Substitutions in a minibinder against an archaeal HTH bat-type domain-containing protein

The site on this archaeal HTH bat-type domain-containing protein poses a mixed chemical problem. Its helices present leucine and isoleucine side chains close to arginines, lysines and a glutamate, so a 72-residue binder has to cover greasy surface while accommodating the charges beside it. Every structure and change in binding described here is predicted, not measured.

Target sequence: MRKVVMRWNITSIQGAKELSKILNICERIEVLAHLGVSPDGIVQLAEVKVREGHDVHELSELDSFKVMDIHEENEDGVLISLLCTHTLAKSAIELSNLHLQCPYGIDAERGMEMRISGLTGAMRRFLALLRLILPPDKVSVITMRNGVVNGWAELLTERQQEVLRFAVERGYYENNKGITIKELAEEMGISRSTFGGHLQQSEKAILTKVGHDLE

Starting binder: MKERTVYLTPLELADILYRYEDELQIKRNDDDTYTITGPFAVDDDDPLGNKRAVIELLGNGKFKVVVTELPQ

Computed backbone of the complex, before any changes:
Amino acid sequence: MRKVVMRWNITSIQGAKELSKILNICERIEVLAHLGVSPDGIVQLAEVKVREGHDVHELSELDSFKVMDIHEENEDGVLISLLCTHTLAKSAIELSNLHLQCPYGIDAERGMEMRISGLTGAMRRFLALLRLILPPDKVSVITMRNGVVNGWAELLTERQQEVLRFAVERGYYENNKGITIKELAEEMGISRSTFGGHLQQSEKAILTKVGHDLE
Amino acid sequence: MKERTVYLTPLELADILYRYEDELQIKRNDDDTYTITGPFAVDDDDPLGNKRAVIELLGNGKFKVVVTELPQ
Repeated sequence: MRKVVMRWNITSIQGAKELSKILNICERIEVLAHLGVSPDGIVQLAEVKVREGHDVHELSELDSFKVMDIHEENEDGVLISLLCTHTLAKSAIELSNLHLQCPYGIDAERGMEMRISGLTGAMRRFLALLRLILPPDKVSVITMRNGVVNGWAELLTERQQEVLRFAVERGYYENNKGITIKELAEEMGISRSTFGGHLQQSEKAILTKVGHDLE
Repeated sequence: MKERTVYLTPLELADILYRYEDELQIKRNDDDTYTITGPFAVDDDDPLGNKRAVIELLGNGKFKVVVTELPQ
């Protein structure tokens, strides 16, 4: 099983004839879920921010898209059911054993990012076809072992990560806390003061970051 | 020059592109077509050889592939 994160910058999207037309109609489109999958395409639940002077129904004028339903409309956006028949969508369906993780979308300022997981053979074939049709600017392979924790590597030391993980796994933060710092330290084979120090520093780093992000 | 037209599903085209990926050069043309150049074969009955193919996505979701053999 492979997980791949792919990114396209704005220049690459503008070079893709049909995708650039999406950005002429809207500032942002975000697919929140897949409502149905068939050989003909993917029915997407999408939130769309339509550009001033444009209408969401203009998306149906594109070769690969059809607006099926409009569910909500307000000042901040339009929630629609959107059929996508693009070659990449059909290829993903035909290749099977691929999963495109929602949400994903196109943004006029940030470009496009997609996360796909699947069996290695299907993934390699899809990437080969993608290289022909719409080559990504960046491709990152993420394994199940390593991909989840990279965001914490700069915030916590390796030792702090280890101590925090162990505390969580042993239920230290549960409402029915039955385990003490002393017991956790003994199980890890380090002193109580060492364990407690690392745990306190990890909590401080996380809470400080979260506190700043709230501002 | 000998010219052969085949119609490929996305899976069939992906297999060719993957199988020969180290050997092929890819060009995206201005008219929404793609050109691949190098040694490849389009099916089991097609001998491996130096070729150029112009690839076009059709409305039915298949690719029209026009293959021209190149001098060795």

At the start, the binder's first helix lies against target Ser91, Glu94, Leu95 and the stretch from Arg124 to Leu132, while its strands reach target Thr87, Leu132 and Ile133. Each round makes substitutions in the running best, initially this design, and is compared with it. All substituted residues belong to the binder.

In round 1, with p.Leu13Tyr/p.Ile26Leu/p.Gly61Ala, predicted binding gets much worse. No reliable complex emerges. Helix residue Leu13 rests on target Leu129, where a larger, more polar tyrosine may not fit, although the accompanying strand substitutions could contribute.

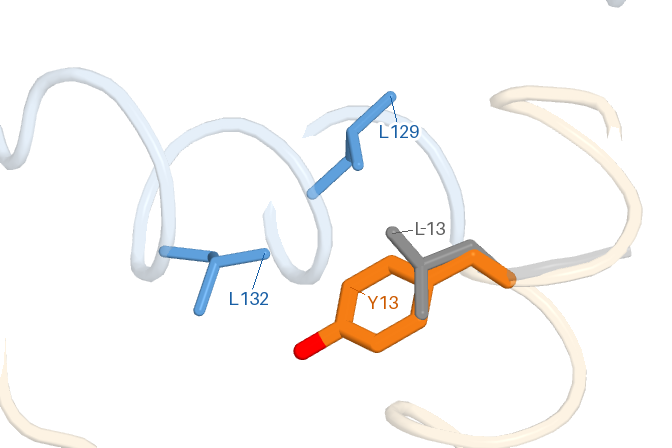
Substitution p.Leu13Tyr, overlaid on the earlier pose, near target Leu129 and Leu132, with the old side chain gray, the new one orange and target residues blue. In every panel, a dashed line is a polar contact in that particular model; the text goes by what most predictions agree on, which may be fewer bonds.

In round 2's p.Thr9Val/p.Leu17Phe/p.Leu57Phe variant, modelled recognition is far poorer. The binder's placement becomes uncertain. Its Leu17 normally nestles against target Ala128, Leu129 and Leu132, and its Leu57 against Thr87; rigid rings may crowd either spot.

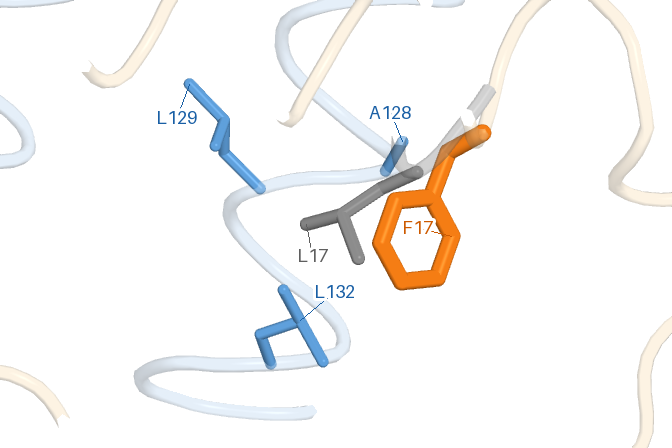
Substitution p.Leu17Phe with target Ala128, Leu129 and Leu132.

Round 3's p.Pro10Ser/p.Tyr18Val/p.Leu57Met mutant looks like an improvement in predicted binding. In the helix, Ser10 keeps proline's packing on target Ser91 and adds hydrogen bonds to Ser91 and Glu94. Val18 gives up tyrosine's hydrogen bond to target Arg124 but packs against Arg124 and Arg125. On the fourth strand, flexible Met57 reaches beyond target Thr87 to His86 and Ile133. Any of these could help, and all carry forward.

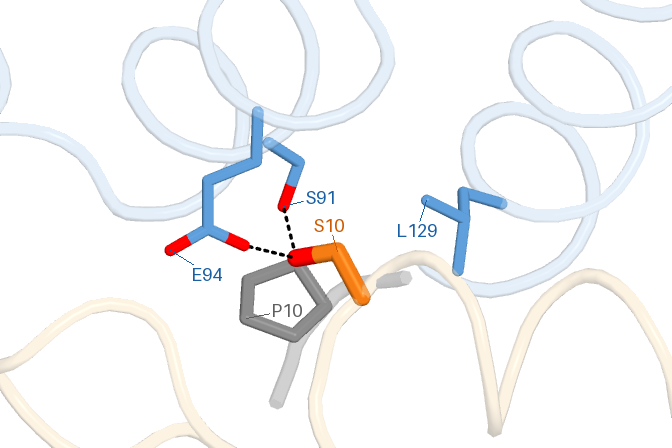
Substitution p.Pro10Ser with target Ser91, Glu94 and Leu129.

Round 4, p.Glu21Gln/p.Arg28Phe/p.Leu58Ser, is predicted to be strongly affinity-reducing. Gln21 gains a hydrogen bond to target Arg131, but Phe28 cannot make arginine's bond to the target Ile133 backbone, and position 58 loses its backbone bond to target Thr87. The strands appear to sit less securely.

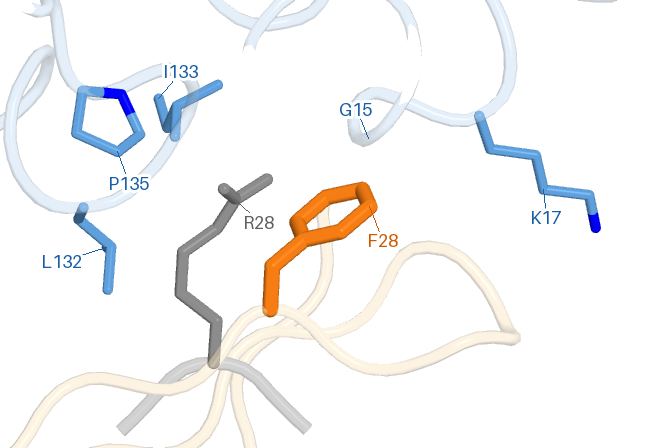
Substitution p.Arg28Phe with target Gly15, Lys17, Leu132, Ile133 and Pro135.

When it comes to p.Met57Ile/p.Leu58Asn/p.Phe63Tyr in round 5, computed binding stays about where it was. Ile57 retains only target Thr87, and Asn58 loses the backbone bond to it. Tyr63 keeps the ring's packing and hydrogen-bonds to target Ser91, perhaps offsetting those losses. The running best is unchanged.

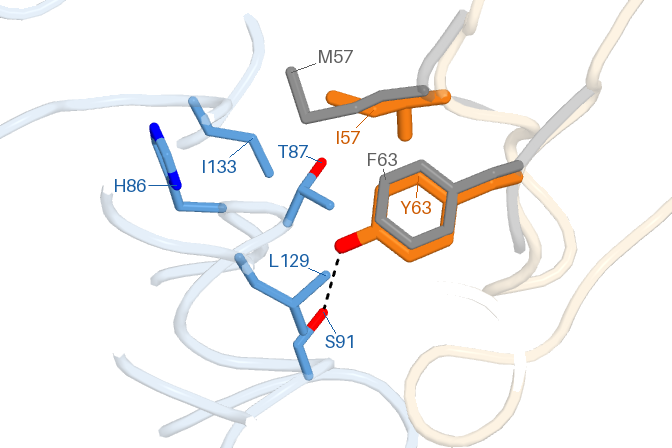
Substitutions p.Phe63Tyr and p.Met57Ile with target His86, Thr87, Ser91, Leu129 and Ile133.

With p.Asp30Trp/p.Ile55Trp/p.Met57Gln in round 6, predicted recognition is much poorer. The complex cannot be placed with confidence. Tryptophan may be too large where Ile55 meets target Leu132, and glutamine too polar for Met57's place beside target Ile133.

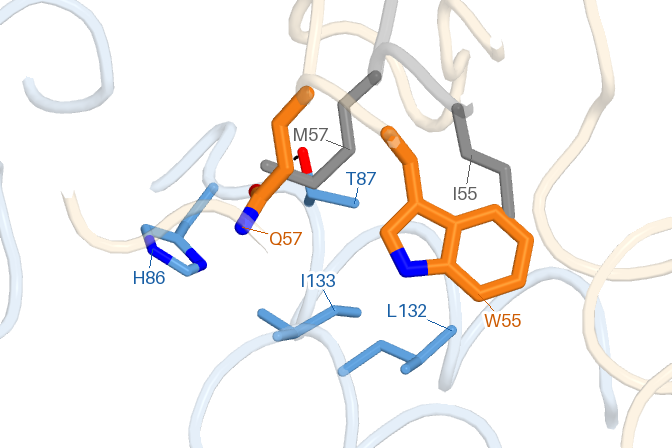
Substitutions p.Met57Gln and p.Ile55Trp with target His86, Thr87, Leu132 and Ile133.

Round 7's p.Tyr34Leu/p.Met57Trp mutant looks like a large step backward in modelled binding. It has no dependable docked position. Both original strand residues touch target Ile133, and removing one flat ring while adding a bulky one nearby plausibly spoils that fit.

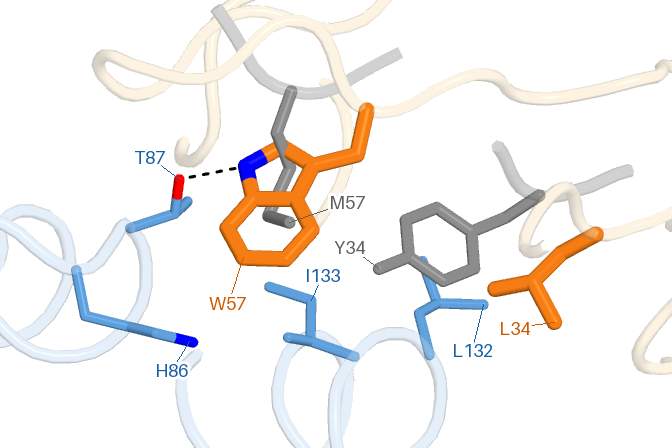
Substitutions p.Met57Trp and p.Tyr34Leu with target His86, Thr87, Leu132 and Ile133.

Round 8, p.Asp15Phe/p.Asp30Glu/p.Tyr34Trp, is computed to be sharply affinity-reducing. Trp34 still covers target Leu132 and Ile133 and adds a hydrogen bond to the Leu132 backbone. However, the helix loses Asp15's salt bridge to target Arg125, and binder Ile26 leaves Leu132. The missing charge pair is a plausible cause.

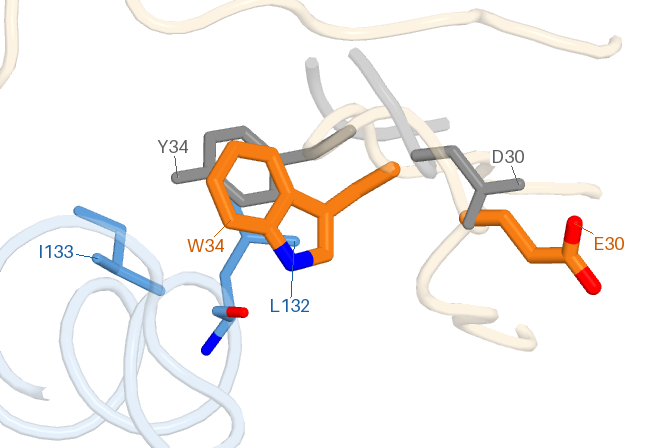
Substitutions p.Tyr34Trp and p.Asp30Glu with target Leu132 and Ile133.

With p.Gly59Pro/p.Lys62Gly in round 9, predicted binding gets better. Pro59 keeps the loop's backbone bond to target Lys90, and Gly62 only grazes target Thr87. Elsewhere, binder Thr9 and the backbones of Ser10 and Leu11 gain hydrogen bonds to target Glu94. A stiffer loop may help seat the binder, though the substitutions' own contacts explain little. Both carry forward.

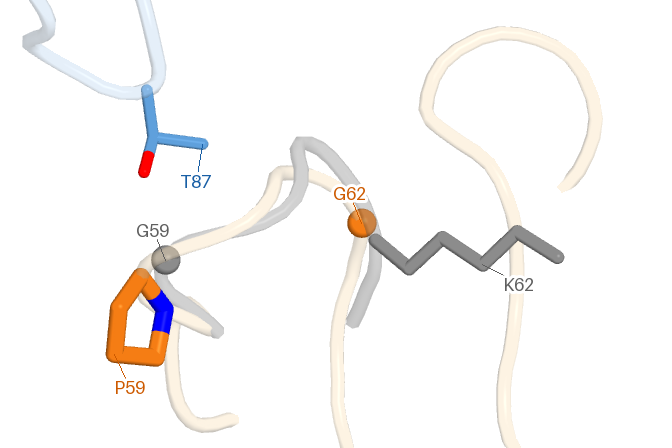
Substitutions p.Gly59Pro and p.Lys62Gly with target Thr87.

In round 10's p.Leu11Arg/p.Lys27Ser/p.Tyr34His variant, modelled recognition is essentially intact. Arg11 preserves leucine's packing on target Leu95 and Arg125, despite bringing like charges together. His34 maintains ring contact with target Leu132 and Ile133, and position 27 stays out of the interface. None is kept from this round.

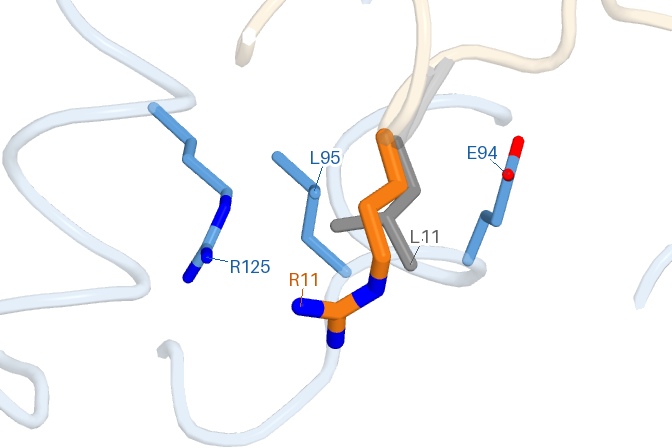
Substitution p.Leu11Arg with target Glu94, Leu95 and Arg125.

Round 11's p.Glu3Arg/p.Asn60Asp mutant looks like a wash in predicted binding. Position 3 makes no lasting contact, and loop residue 60 merely brushes target Lys90 before and after, so the new acid forms no salt bridge. The running best stands.

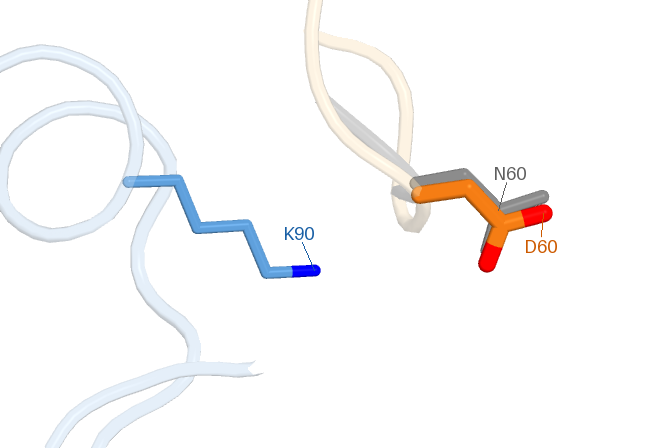
Substitution p.Asn60Asp with target Lys90.

Round 12, p.Ser10Arg/p.Val18Trp/p.Asn60Phe, is modelled as severely affinity-reducing. No credible arrangement is found. Arginine probably cannot reproduce Ser10's short hydrogen bonds to target Ser91 and Glu94, and the new rings add bulk near target Arg124 and Lys90.

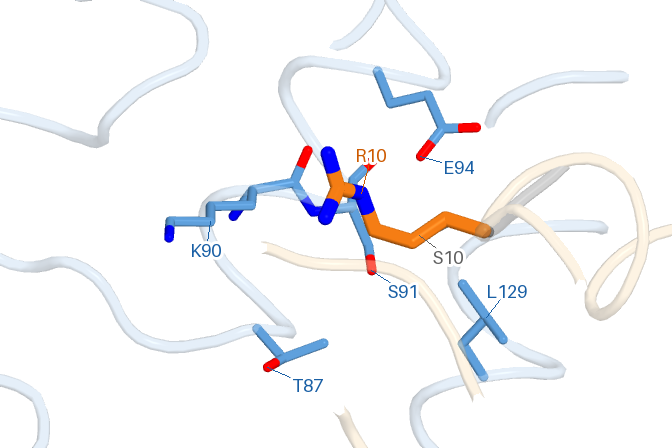
Substitution p.Ser10Arg, overlaid on the earlier pose, with target Thr87, Lys90, Ser91, Glu94 and Leu129.

As for p.Leu11Arg/p.Ile26Leu/p.Arg28Ala in round 13, computed binding gets better. Arg11 again preserves leucine's contacts, and Leu26 packs on target Leu132 as isoleucine does. Ala28 gives up a bond to the target Arg131 backbone and packing on Pro135, and binder Ile55 leaves target Leu132. These contacts do not explain the gain, but they do show that Arg28 is dispensable here. All three substitutions carry forward.

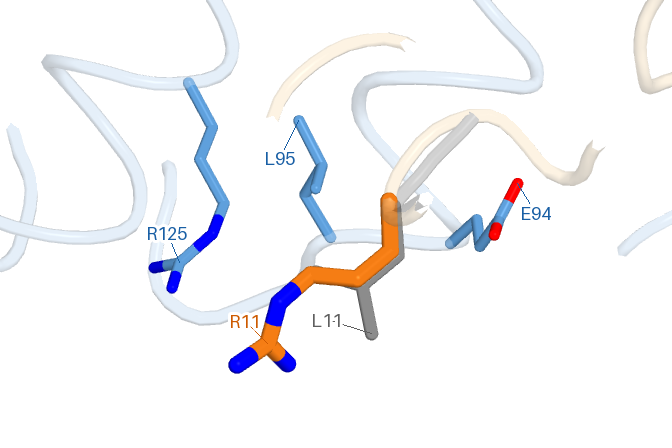
Substitution p.Leu11Arg with target Glu94, Leu95 and Arg125.

In round 14's p.Leu26Glu/p.Tyr34Asp/p.Phe63Asn variant, predicted recognition is far poorer. The binder finds no convincing position. The original strand residues together cover target Leu129, Leu132 and Ile133, and charged or polar replacements would be costly to bury there.

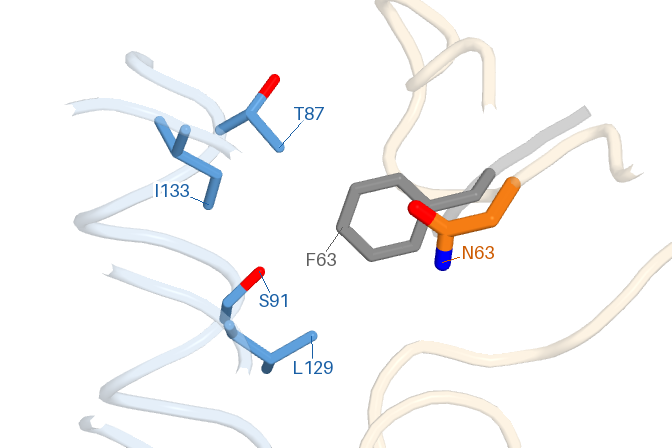
Substitution p.Phe63Asn with target Thr87, Ser91, Leu129 and Ile133.

Round 15's p.Leu17Phe/p.Glu21Ile mutant looks like a major step backward in computed binding. Phe17 keeps leucine's partners, but binder Phe63 loses target Leu129 and Met57 loses His86, suggesting displacement by the ring. Ile21 trades the salt bridge with target Arg124 for packing on Arg131. Either change could be responsible.

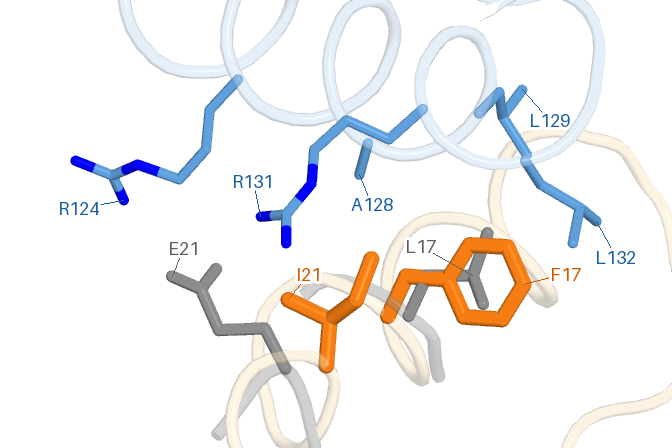
Substitutions p.Leu17Phe and p.Glu21Ile with target Arg124, Ala128, Leu129, Arg131 and Leu132.

Round 16, p.Glu21Leu/p.Leu26Trp/p.Pro59Val, is predicted to be strongly affinity-reducing. Leu21 and Trp26 both pack on target Arg131, and Val59 keeps the backbone bond to target Lys90. The salt bridge to target Arg124 is again gone, and the extra packing seems not to compensate.

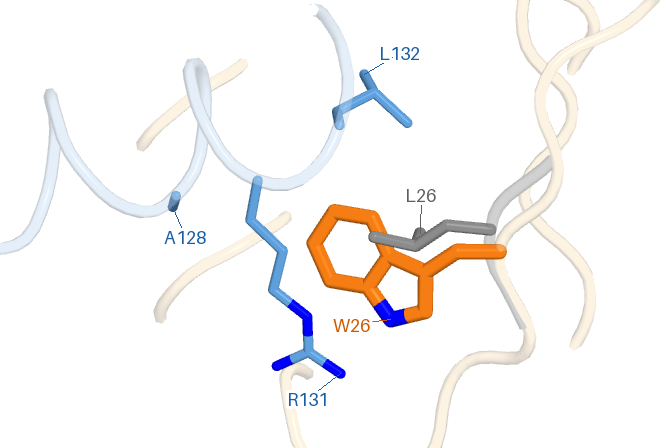
Substitution p.Leu26Trp with target Ala128, Arg131 and Leu132.

With p.Ala14Tyr/p.Val18Ser in round 17, modelled binding gets much worse. The predicted complex is unreliable. Ala14 sits against target Arg125 and Leu129, probably leaving no room for tyrosine, while serine offers target Arg124 less nonpolar surface than valine.

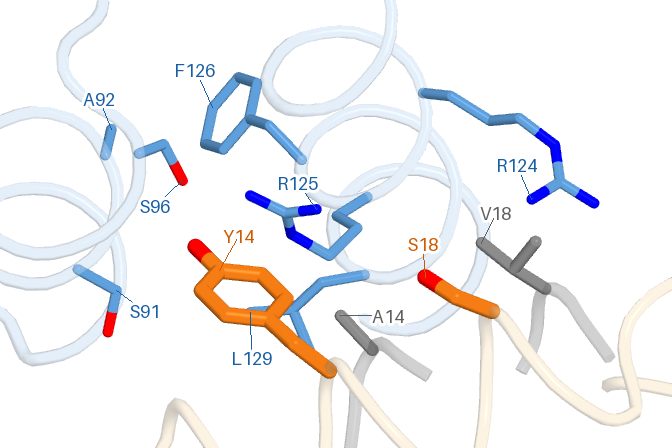
Substitutions p.Ala14Tyr and p.Val18Ser with target Ser91, Ala92, Ser96, Arg124, Arg125, Phe126 and Leu129.

The overall best is the round 13 design, p.Pro10Ser/p.Leu11Arg/p.Tyr18Val/p.Ile26Leu/p.Arg28Ala/p.Leu57Met/p.Gly59Pro/p.Lys62Gly. It is predicted to bind far better than the start, with a confidently modelled interface.

Final binder: MKERTVYLTSRELADILVRYEDELQLKANDDDTYTITGPFAVDDDDPLGNKRAVIEMLPNGGFKVVVTELPQ

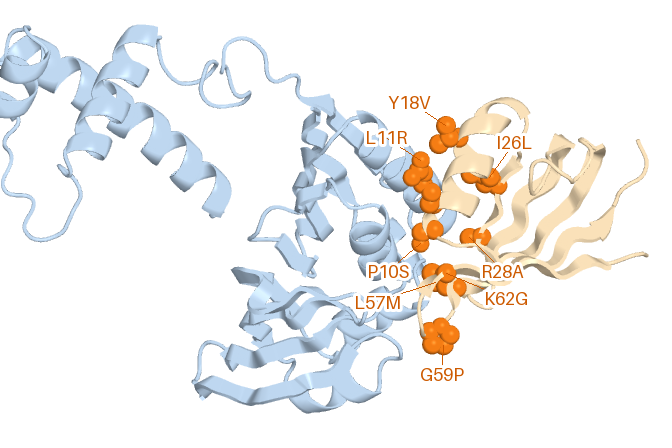
The whole final complex, with the target pale blue, the binder pale orange and side chains that differ from the start as orange spheres.

Because substitutions always come in groups, preferences at single positions remain inferences. The predictions favor a close nonpolar fit over target Ala128, Leu129, Leu132 and Ile133. The binder supplies it with leucines at 13, 17 and 26, a small Ala14, a tyrosine or histidine ring at 34, and phenylalanine or tyrosine at 63. Position 57 suits an aliphatic side chain, with methionine spanning target His86, Thr87 and Ile133.

Around this core, the predictions favor small hydroxyl residues at binder positions 9 and 10 for target Glu94 and Ser91, acids at 15 and 21 for target Arg125 and Arg124, and a compact Val18. They also favor the Pro59 and Gly62 pairing, with binder residues 58 and 59 making backbone bonds to target Thr87 and Lys90. Position 11 accepts leucine or arginine, and position 28 can be alanine. They argue against larger rings at 13, 14, 17 or 57, charges buried on the target's nonpolar patch, and trading the binder's helix acids for hydrophobic bulk.